The target was a glutamyl-tRNA amidotransferase from an unclassified Chloroflexota bacterium, possibly just one domain of it.

Target sequence: MRAHEELRRDTLRFVLAAIRNEEKARLGAAVDKLNAEGKDEPARQAWLAEHRPGELDDAAVQEVLTKQAKMRRDSIEAFRKAERTALVQKEERELAVISGYLPEQLDEAKVREIAARVIRETGAKGPQDTKVVMPRVIAETKGRADGKIVSGVVSALLREQTS

Starting nanobody, numbered sequentially along the chain: QVQLVESGGGLVQAGGSLRLSCAASESISSFIAMGWFRQAPGPEREFVATIFWVGDITYYRNSVKGRFTISRDNAKNTVYLQMNNMKPEDTAVYYCAAGNSFLYRSPSNVDYWGQGTQVTVSS

The two are predicted to dock like this:
């Protein structure tokens, strides 16, 4: 119980730090761009006050959370391959905490279900129908699935339609 | 089931100060964020201030930075908004908000609302 709460607290602290780091990075990039454009200090300050590049909108915060989740998934894969069981378990617990603040992520099986349904609904018969199927599957999985996984699943299912 | 009760609203002269309190019916550590929104006549509640439970990290609407301070007292399950150097533009109904989302600026991501307390700043 106490160790579980400490892990949750530490994970959330790391996520908030990642959000703050992204805020700083966007502000720094904006300042660098203004400097490269030859803006003097008053012009830079006026632009920054108007546009507020260090204030993240909801989409940007979700991108930070998604990156943090992906880092844990990549670490899990690497530690499992190296047979580092304790490290896998730690990363899995941290991933579970972060995932609670994201829309449910779609595994390949869920992406396949969505793609199969879209193929049925569009009447797609093979790879020639990718231009009809792919955009719809992308829209229905946006923010919850890796684009390469989506593309691969759609392509595979469309090839299966021709057999 | 979760209840948030605001207090401390009222009438204040421009340049004056007011402190709002929000008492929660359960531990405020149950939420990762608590904060304040306000609604002047118009369709939407606007973000004012948020405090994250972890690290006491705070965010403020730009127009209130330096004048307003959000704080928390875990022992009393209470969040405060200290409002200094108040302006007529601060006149609104102030709502306590709580949730388990890092998306702190949008009212659509608030899980629980208080009933609101009127704050009026006279010129």
């Amino acid at each position: 119980m106490r160790a579980h709460e400490e892990l949750r607290r530490d994970t959330l602290r790391f996520v908030l730090a990642a959000i703050r780091n992204e805020e700083k990075a966007r502000l720094g990039a904006a300042v660098d761009k203004l400097n490269a454009e030859g803006k003097d200090e008053p012009a830079r300050q006026a632009w920054l006050a108007e546009h507020r590049p260090g204030e993240l909108d909801d989409a940007a915060v979700q991108e930070v959370l998604t990156k943090q989740a992906k880092m844990r998934r990549d670490s899990i894969e690497a530690f499992r391959k190296a047979e580092r069981t304790a490290l896998v378990q730690k990363e899995e617990r941290e991933l579970a905490v972060i995932s609670g603040y994201l829309p449910e992520q779609l595994d390949e099986a869920k992406v396949r279900e969505i793609a199969a349904r879209v193929i049925r609904e569009t009447g797609a018969k093979g790879p020639q129908d990718t231009k009809v199927v792919m955009p719809r599957v992308i829209a229905e999985t946006k923010g919850r699935a890796d684009g390469k996984i989506v593309s691969g699943v759609v392509s595979a299912l469309l090839r299966e339609q021709t057999s | 089931q979760v209840q948030l009760v605001e207090s401390g609203g009222g009438l204040v002269q421009a340049g004056g100060s007011l402190r709002l309190s929000c008492a929660a019916s359960e531990s405020i550590s149950s939420f990762i964020a608590m904060g304040w929104f306000r609604q002047a006549p118009g369709p939407e509640r606007e973000f004012v201030a948020t405090i994250f439970w972890v690290g006491d990290i705070t965010y403020y609407r730009n127009s209130v930075k330096g004048r307003f301070t959000i704080s928390r007292d875990n022992a009393k399950n209470t969040v405060y908004l200290q409002m200094n150097n108040m302006k007529p533009e601060d006149t609104a109904v102030y709502y306590c908000a709580a949730g388990n989302s890092f998306l702190y600026r949008s009212p659509s991501n608030v899980d629980y609302w208080g009933q609101g307390t009127q704050v009026t700043v006279s010129s």

All structures and binding effects described here were computed, not measured.

## Position 102, tyrosine

Given F to Y at position 102, the binder was predicted to bind far worse than the starting design, our reference. In CDR3, F102 had nestled among the target's L12, V15, L16, I19, L65 and Y101. The variant could not be placed reliably, but burying a hydroxyl in so greasy a pocket was probably costly.

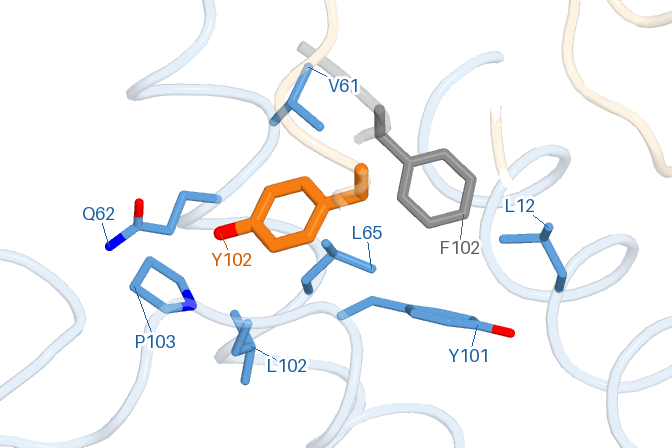
F to Y at position 102, old side chain gray and new orange, with target residues including L12, L65 and Y101 in blue. Each close-up shows one of several predicted models, with close polar atoms joined by dashes; the text goes by what most predictions agree on, which may be fewer bonds.

## Position 102, threonine

Compared with the reference, the binder carrying F to T at position 102 showed a large loss of predicted affinity. No dependable pose emerged. Small and partly polar, threonine would presumably leave much of the phenyl ring's pocket empty.

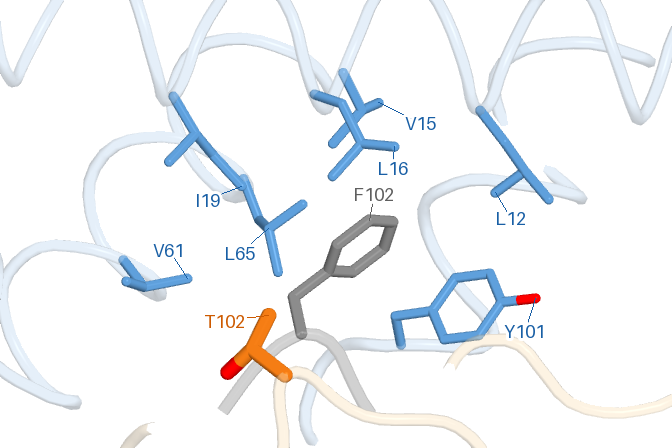
F to T at position 102, laid onto the reference pose, with target L12, V15, L16, I19, L65 and Y101.

## Position 54, tryptophan

With V to W at position 54, modelled binding was sharply diminished. This CDR2 valine had rested against the target's helical R13 and L16. The variant's placement was uncertain, though an indole may simply have been too bulky so near the helix.

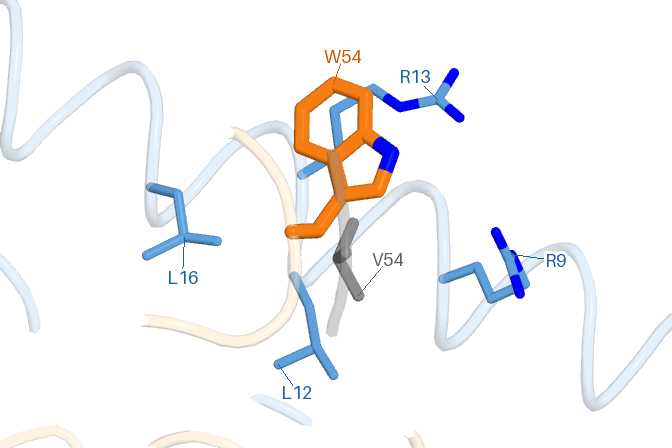
V to W at position 54, with target R9, L12, R13 and L16.

## Position 103, glutamate

In the presence of L to E at position 103, binding appeared much weaker in the prediction. The CDR3 leucine had lain against the target's D58, V61 and Q62. There was no trustworthy new pose, but a carboxylate between acidic D58 and nonpolar V61 would plausibly suit neither.

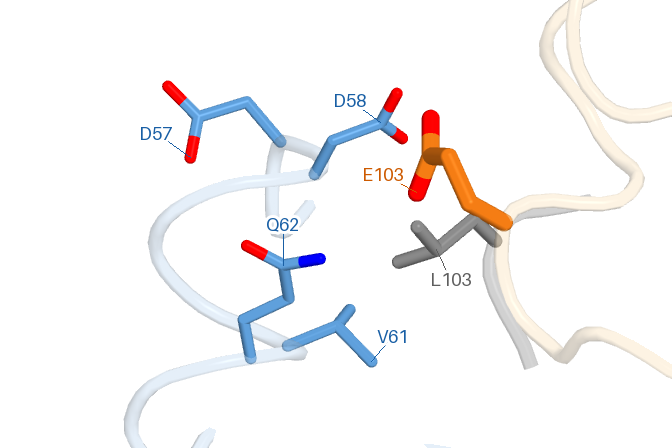
L to E at position 103, laid onto the reference pose, with target D57, D58, V61 and Q62.

## Position 59, glutamate

The variant with Y to E at position 59 was expected to bind far less avidly than the reference. In CDR2, Y59 had leaned on the target's E23 and hydrogen-bonded to it. The variant found no convincing pose, perhaps because it lost the ring and set one acid against another.

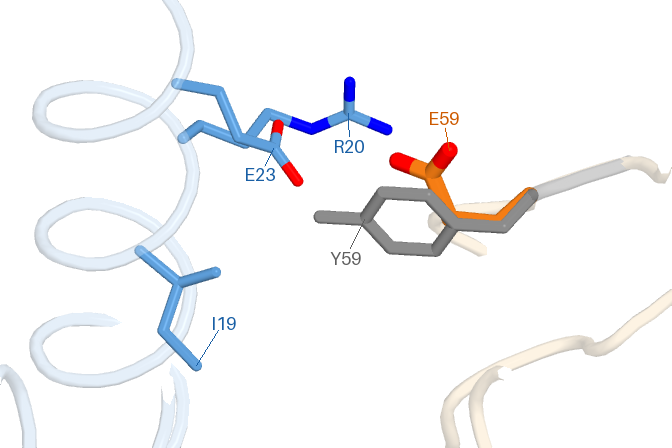
Y to E at position 59, laid onto the reference pose, with target I19, R20 and E23.

## Position 105, leucine

Swapping R to L at position 105 was predicted to make binding much worse. This CDR3 arginine had formed a salt bridge with E55 in a target loop. Leucine cannot supply that pairing, which may be why the variant had no well-defined position on the target.

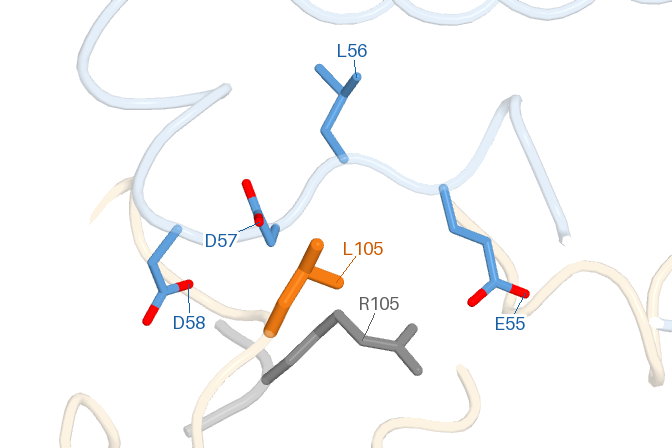
R to L at position 105, with target E55, L56, D57 and D58.

## Position 100, tryptophan

Relative to the reference, N to W at position 100 brought a steep drop in computed affinity. N100, in CDR3, had only grazed the target's R8 and Y101, and the new pose was unreliable. Such faint contacts did not explain the loss, though a large ring might have disturbed the loop carrying the binder's F102.

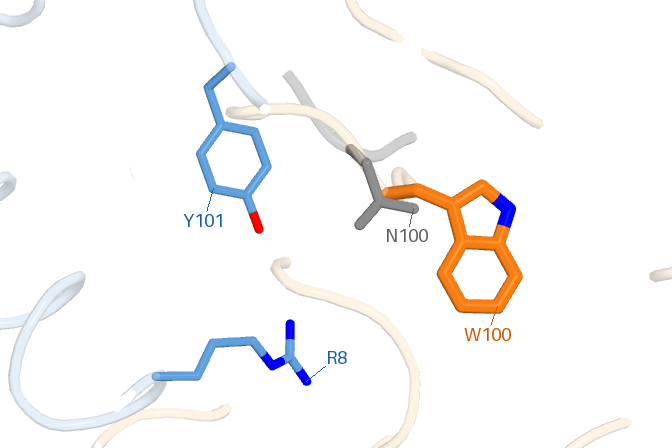
N to W at position 100, with target R8 and Y101.

## Position 103, alanine

With L to A at position 103, predicted binding was enhanced. Alanine kept leucine's contacts with the target's D58 and V61 but no longer reached Q62. Elsewhere, the binder's Y59 left target E23 for R20, and its Y104 took over hydrogen bonding to E23. In the framework, N62 lost touch with target R52, while R61 came near that like charge.

A smaller, still nonpolar side chain may have let the binder settle more comfortably. This variant became the reference.

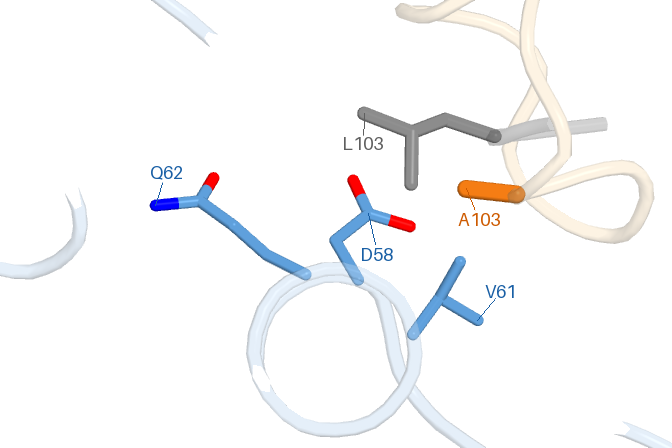
L to A at position 103, with target D58, V61 and Q62.

## Position 106, arginine

In the presence of S to R at position 106, modelled binding appeared diminished. The CDR3 serine had just brushed the target's D58, whereas arginine lay along E55, L56 and D57 and hydrogen-bonded to the E55 backbone.

However, the binder's W53 and V54 lost their respective contacts with target R9 and R13, and its T58 lost a backbone hydrogen bond to R20. Binder Y104 gained contact with E23, but K65 and R105 approached the like-charged R20. The local gain seemed to come at the expense of CDR2.

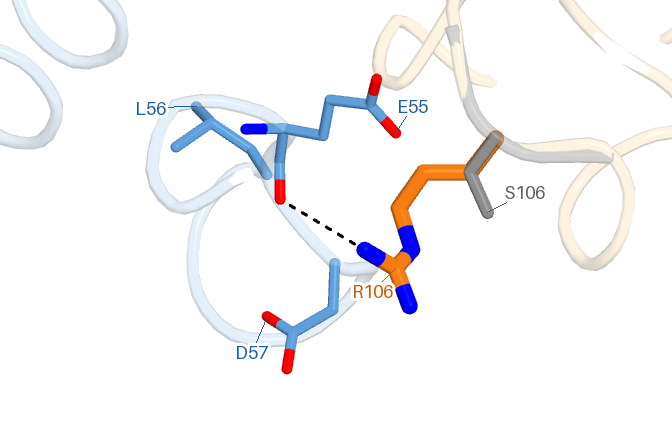
S to R at position 106, the reference laid onto the new pose, with target E55, L56 and D57.

## Position 109, arginine

The variant with N to R at position 109 was expected to bind about as well as the reference. In CDR3, asparagine's hydrogen bond to the target's D58 gave way to simple contact, while the binder's R105 gained a salt bridge with target E23. These changes may have cancelled out, and the swap was not kept.

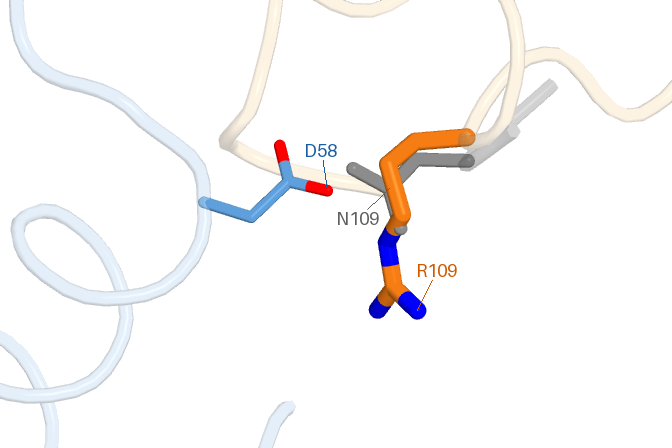
N to R at position 109, with target D58.

## Position 106, leucine

Given S to L at position 106, the binder was predicted to bind far worse. Serine had made only glancing contact with the target's D58, and the variant could not be positioned with confidence. A larger, greasy side chain probably sat poorly beside this acidic stretch.

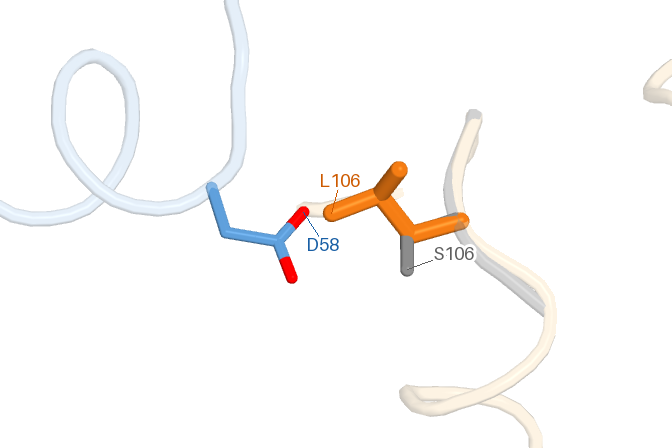
S to L at position 106, laid onto the reference pose, with target D58.

## Position 106, tyrosine

Against the reference, the binder carrying S to Y at position 106 lost predicted affinity. Like arginine, tyrosine reached the target's L56 and D57 and hydrogen-bonded to the E55 backbone. Meanwhile, the binder's T58 and Y59 let go of target R20, and A103 of V61. All three replacements suggested that bulk here compromised the wider fit.

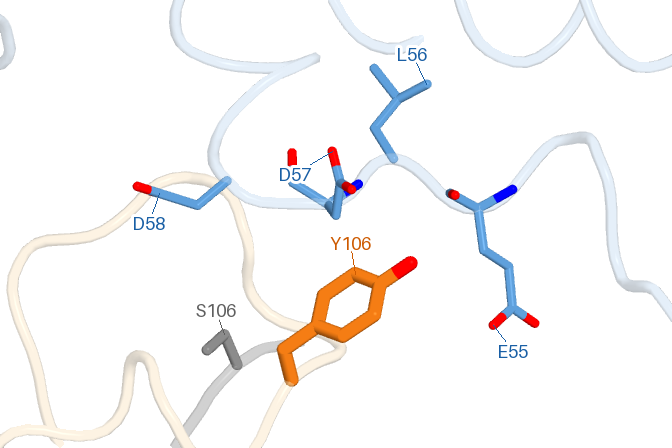
S to Y at position 106, with target E55, L56, D57 and D58.

## Position 102, tryptophan

With F to W at position 102, computed binding was greatly diminished. No credible pose was found, and the indole was probably too large for the target pocket between L12, I19, L65 and Y101. Together with tyrosine and threonine, it pointed to a close match for phenylalanine in both size and polarity.

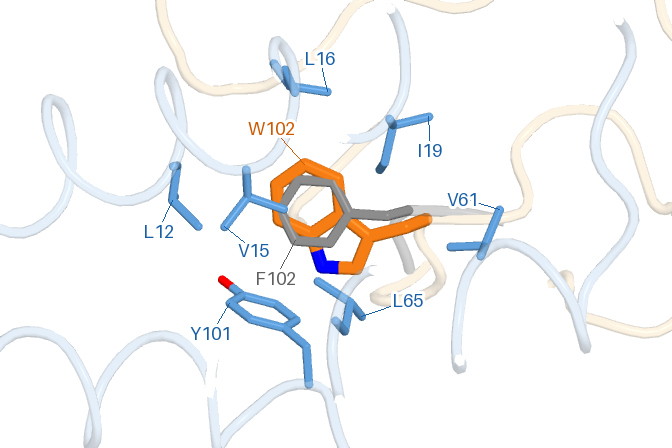
F to W at position 102, with target L12, V15, L16, I19, V61, L65 and Y101.

## Position 59, phenylalanine

In the presence of Y to F at position 59, binding appeared stronger in the prediction. In the reference, tyrosine had rested only on the target's R20, whereas phenylalanine spread across L16, I19, R20 and E23. The binder's N62 also gained a backbone hydrogen bond to target E55.

With the binder's Y104 already bonding to E23, the hydroxyl at 59 was probably dispensable, and removing it may have let the ring reach the nonpolar helix face. This variant, which retained A103, became the reference.

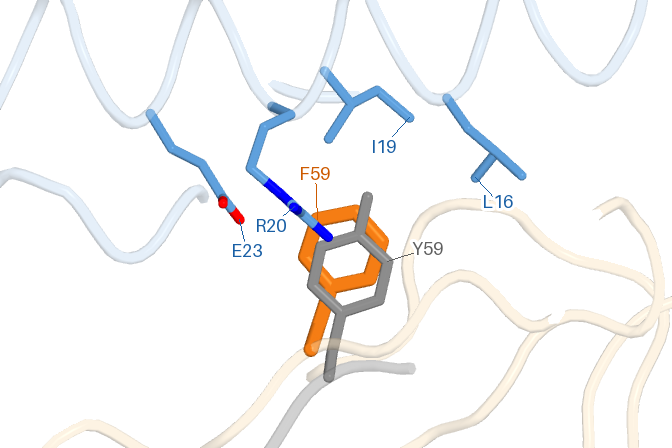
Y to F at position 59, with target L16, I19, R20 and E23.

## Position 59, aspartate

The variant with F to D at position 59 was expected to bind much less avidly than the reference. Its pose was unresolved. Aspartate presumably could not cover the target's L16 and I19 as the ring had, and, like glutamate, risked repelling E23.

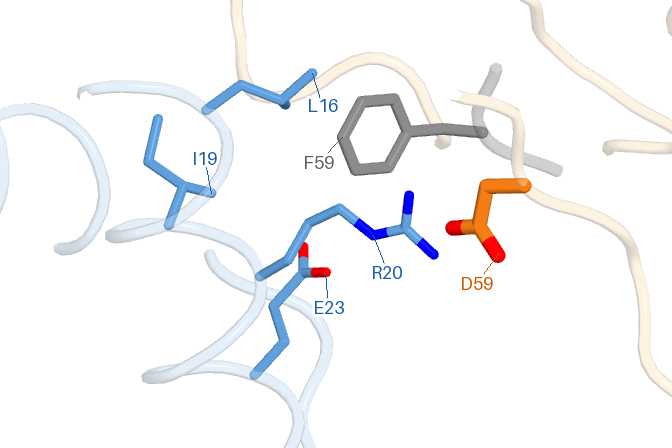
F to D at position 59, with target L16, I19, R20 and E23.

## Position 58, isoleucine

Swapping T to I at position 58 left predicted binding essentially unchanged. This CDR2 residue hydrogen-bonded to the target's R20 through its backbone both before and after, which likely explained why the side chain mattered little. The swap was not carried forward.

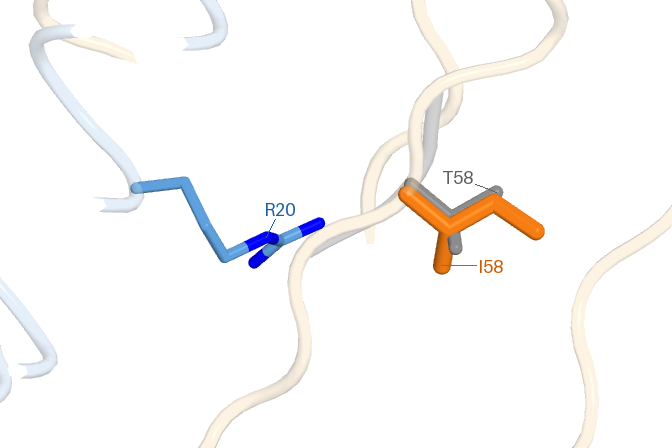
T to I at position 58, with target R20.

## What the target wanted

The best design combined L to A at position 103 with Y to F at position 59. It was predicted to bind far better than the start, although its modelled interface was only moderately certain.

Final sequence: QVQLVESGGGLVQAGGSLRLSCAASESISSFIAMGWFRQAPGPEREFVATIFWVGDITFYRNSVKGRFTISRDNAKNTVYLQMNNMKPEDTAVYYCAAGNSFAYRSPSNVDYWGQGTQVTVSS

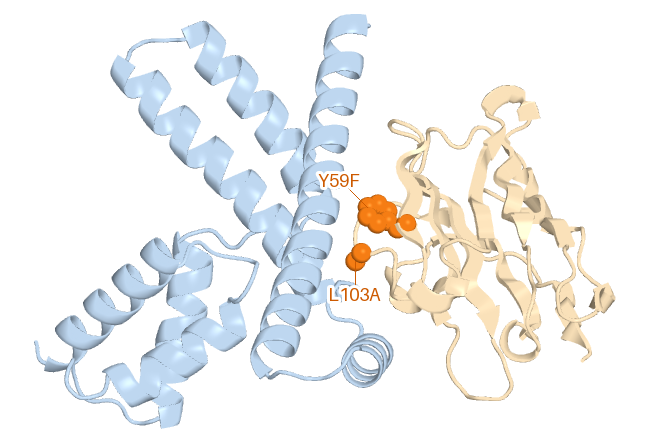
The final complex, target pale blue and binder pale orange, with the side chains changed from the start as orange spheres.

The predictions favored two phenylalanines on the binder: F102 in the target's hydrophobic pocket and F59 across the helix bearing L16, I19, R20 and E23. They also favored a compact valine at 54, a small nonpolar residue at 103, and arginine at 105 to pair with target E55. The binder's I32, F52, W53 and I57 added packing, and N62 and Y104 added hydrogen bonds, though none of these was varied. Positions 58 and 109 each tolerated the one swap tried.

The predictions disfavored acids at binder positions 59 and 103, tryptophan at 54 or 100, larger side chains at 106, leucine at 105, and every tested replacement of F102.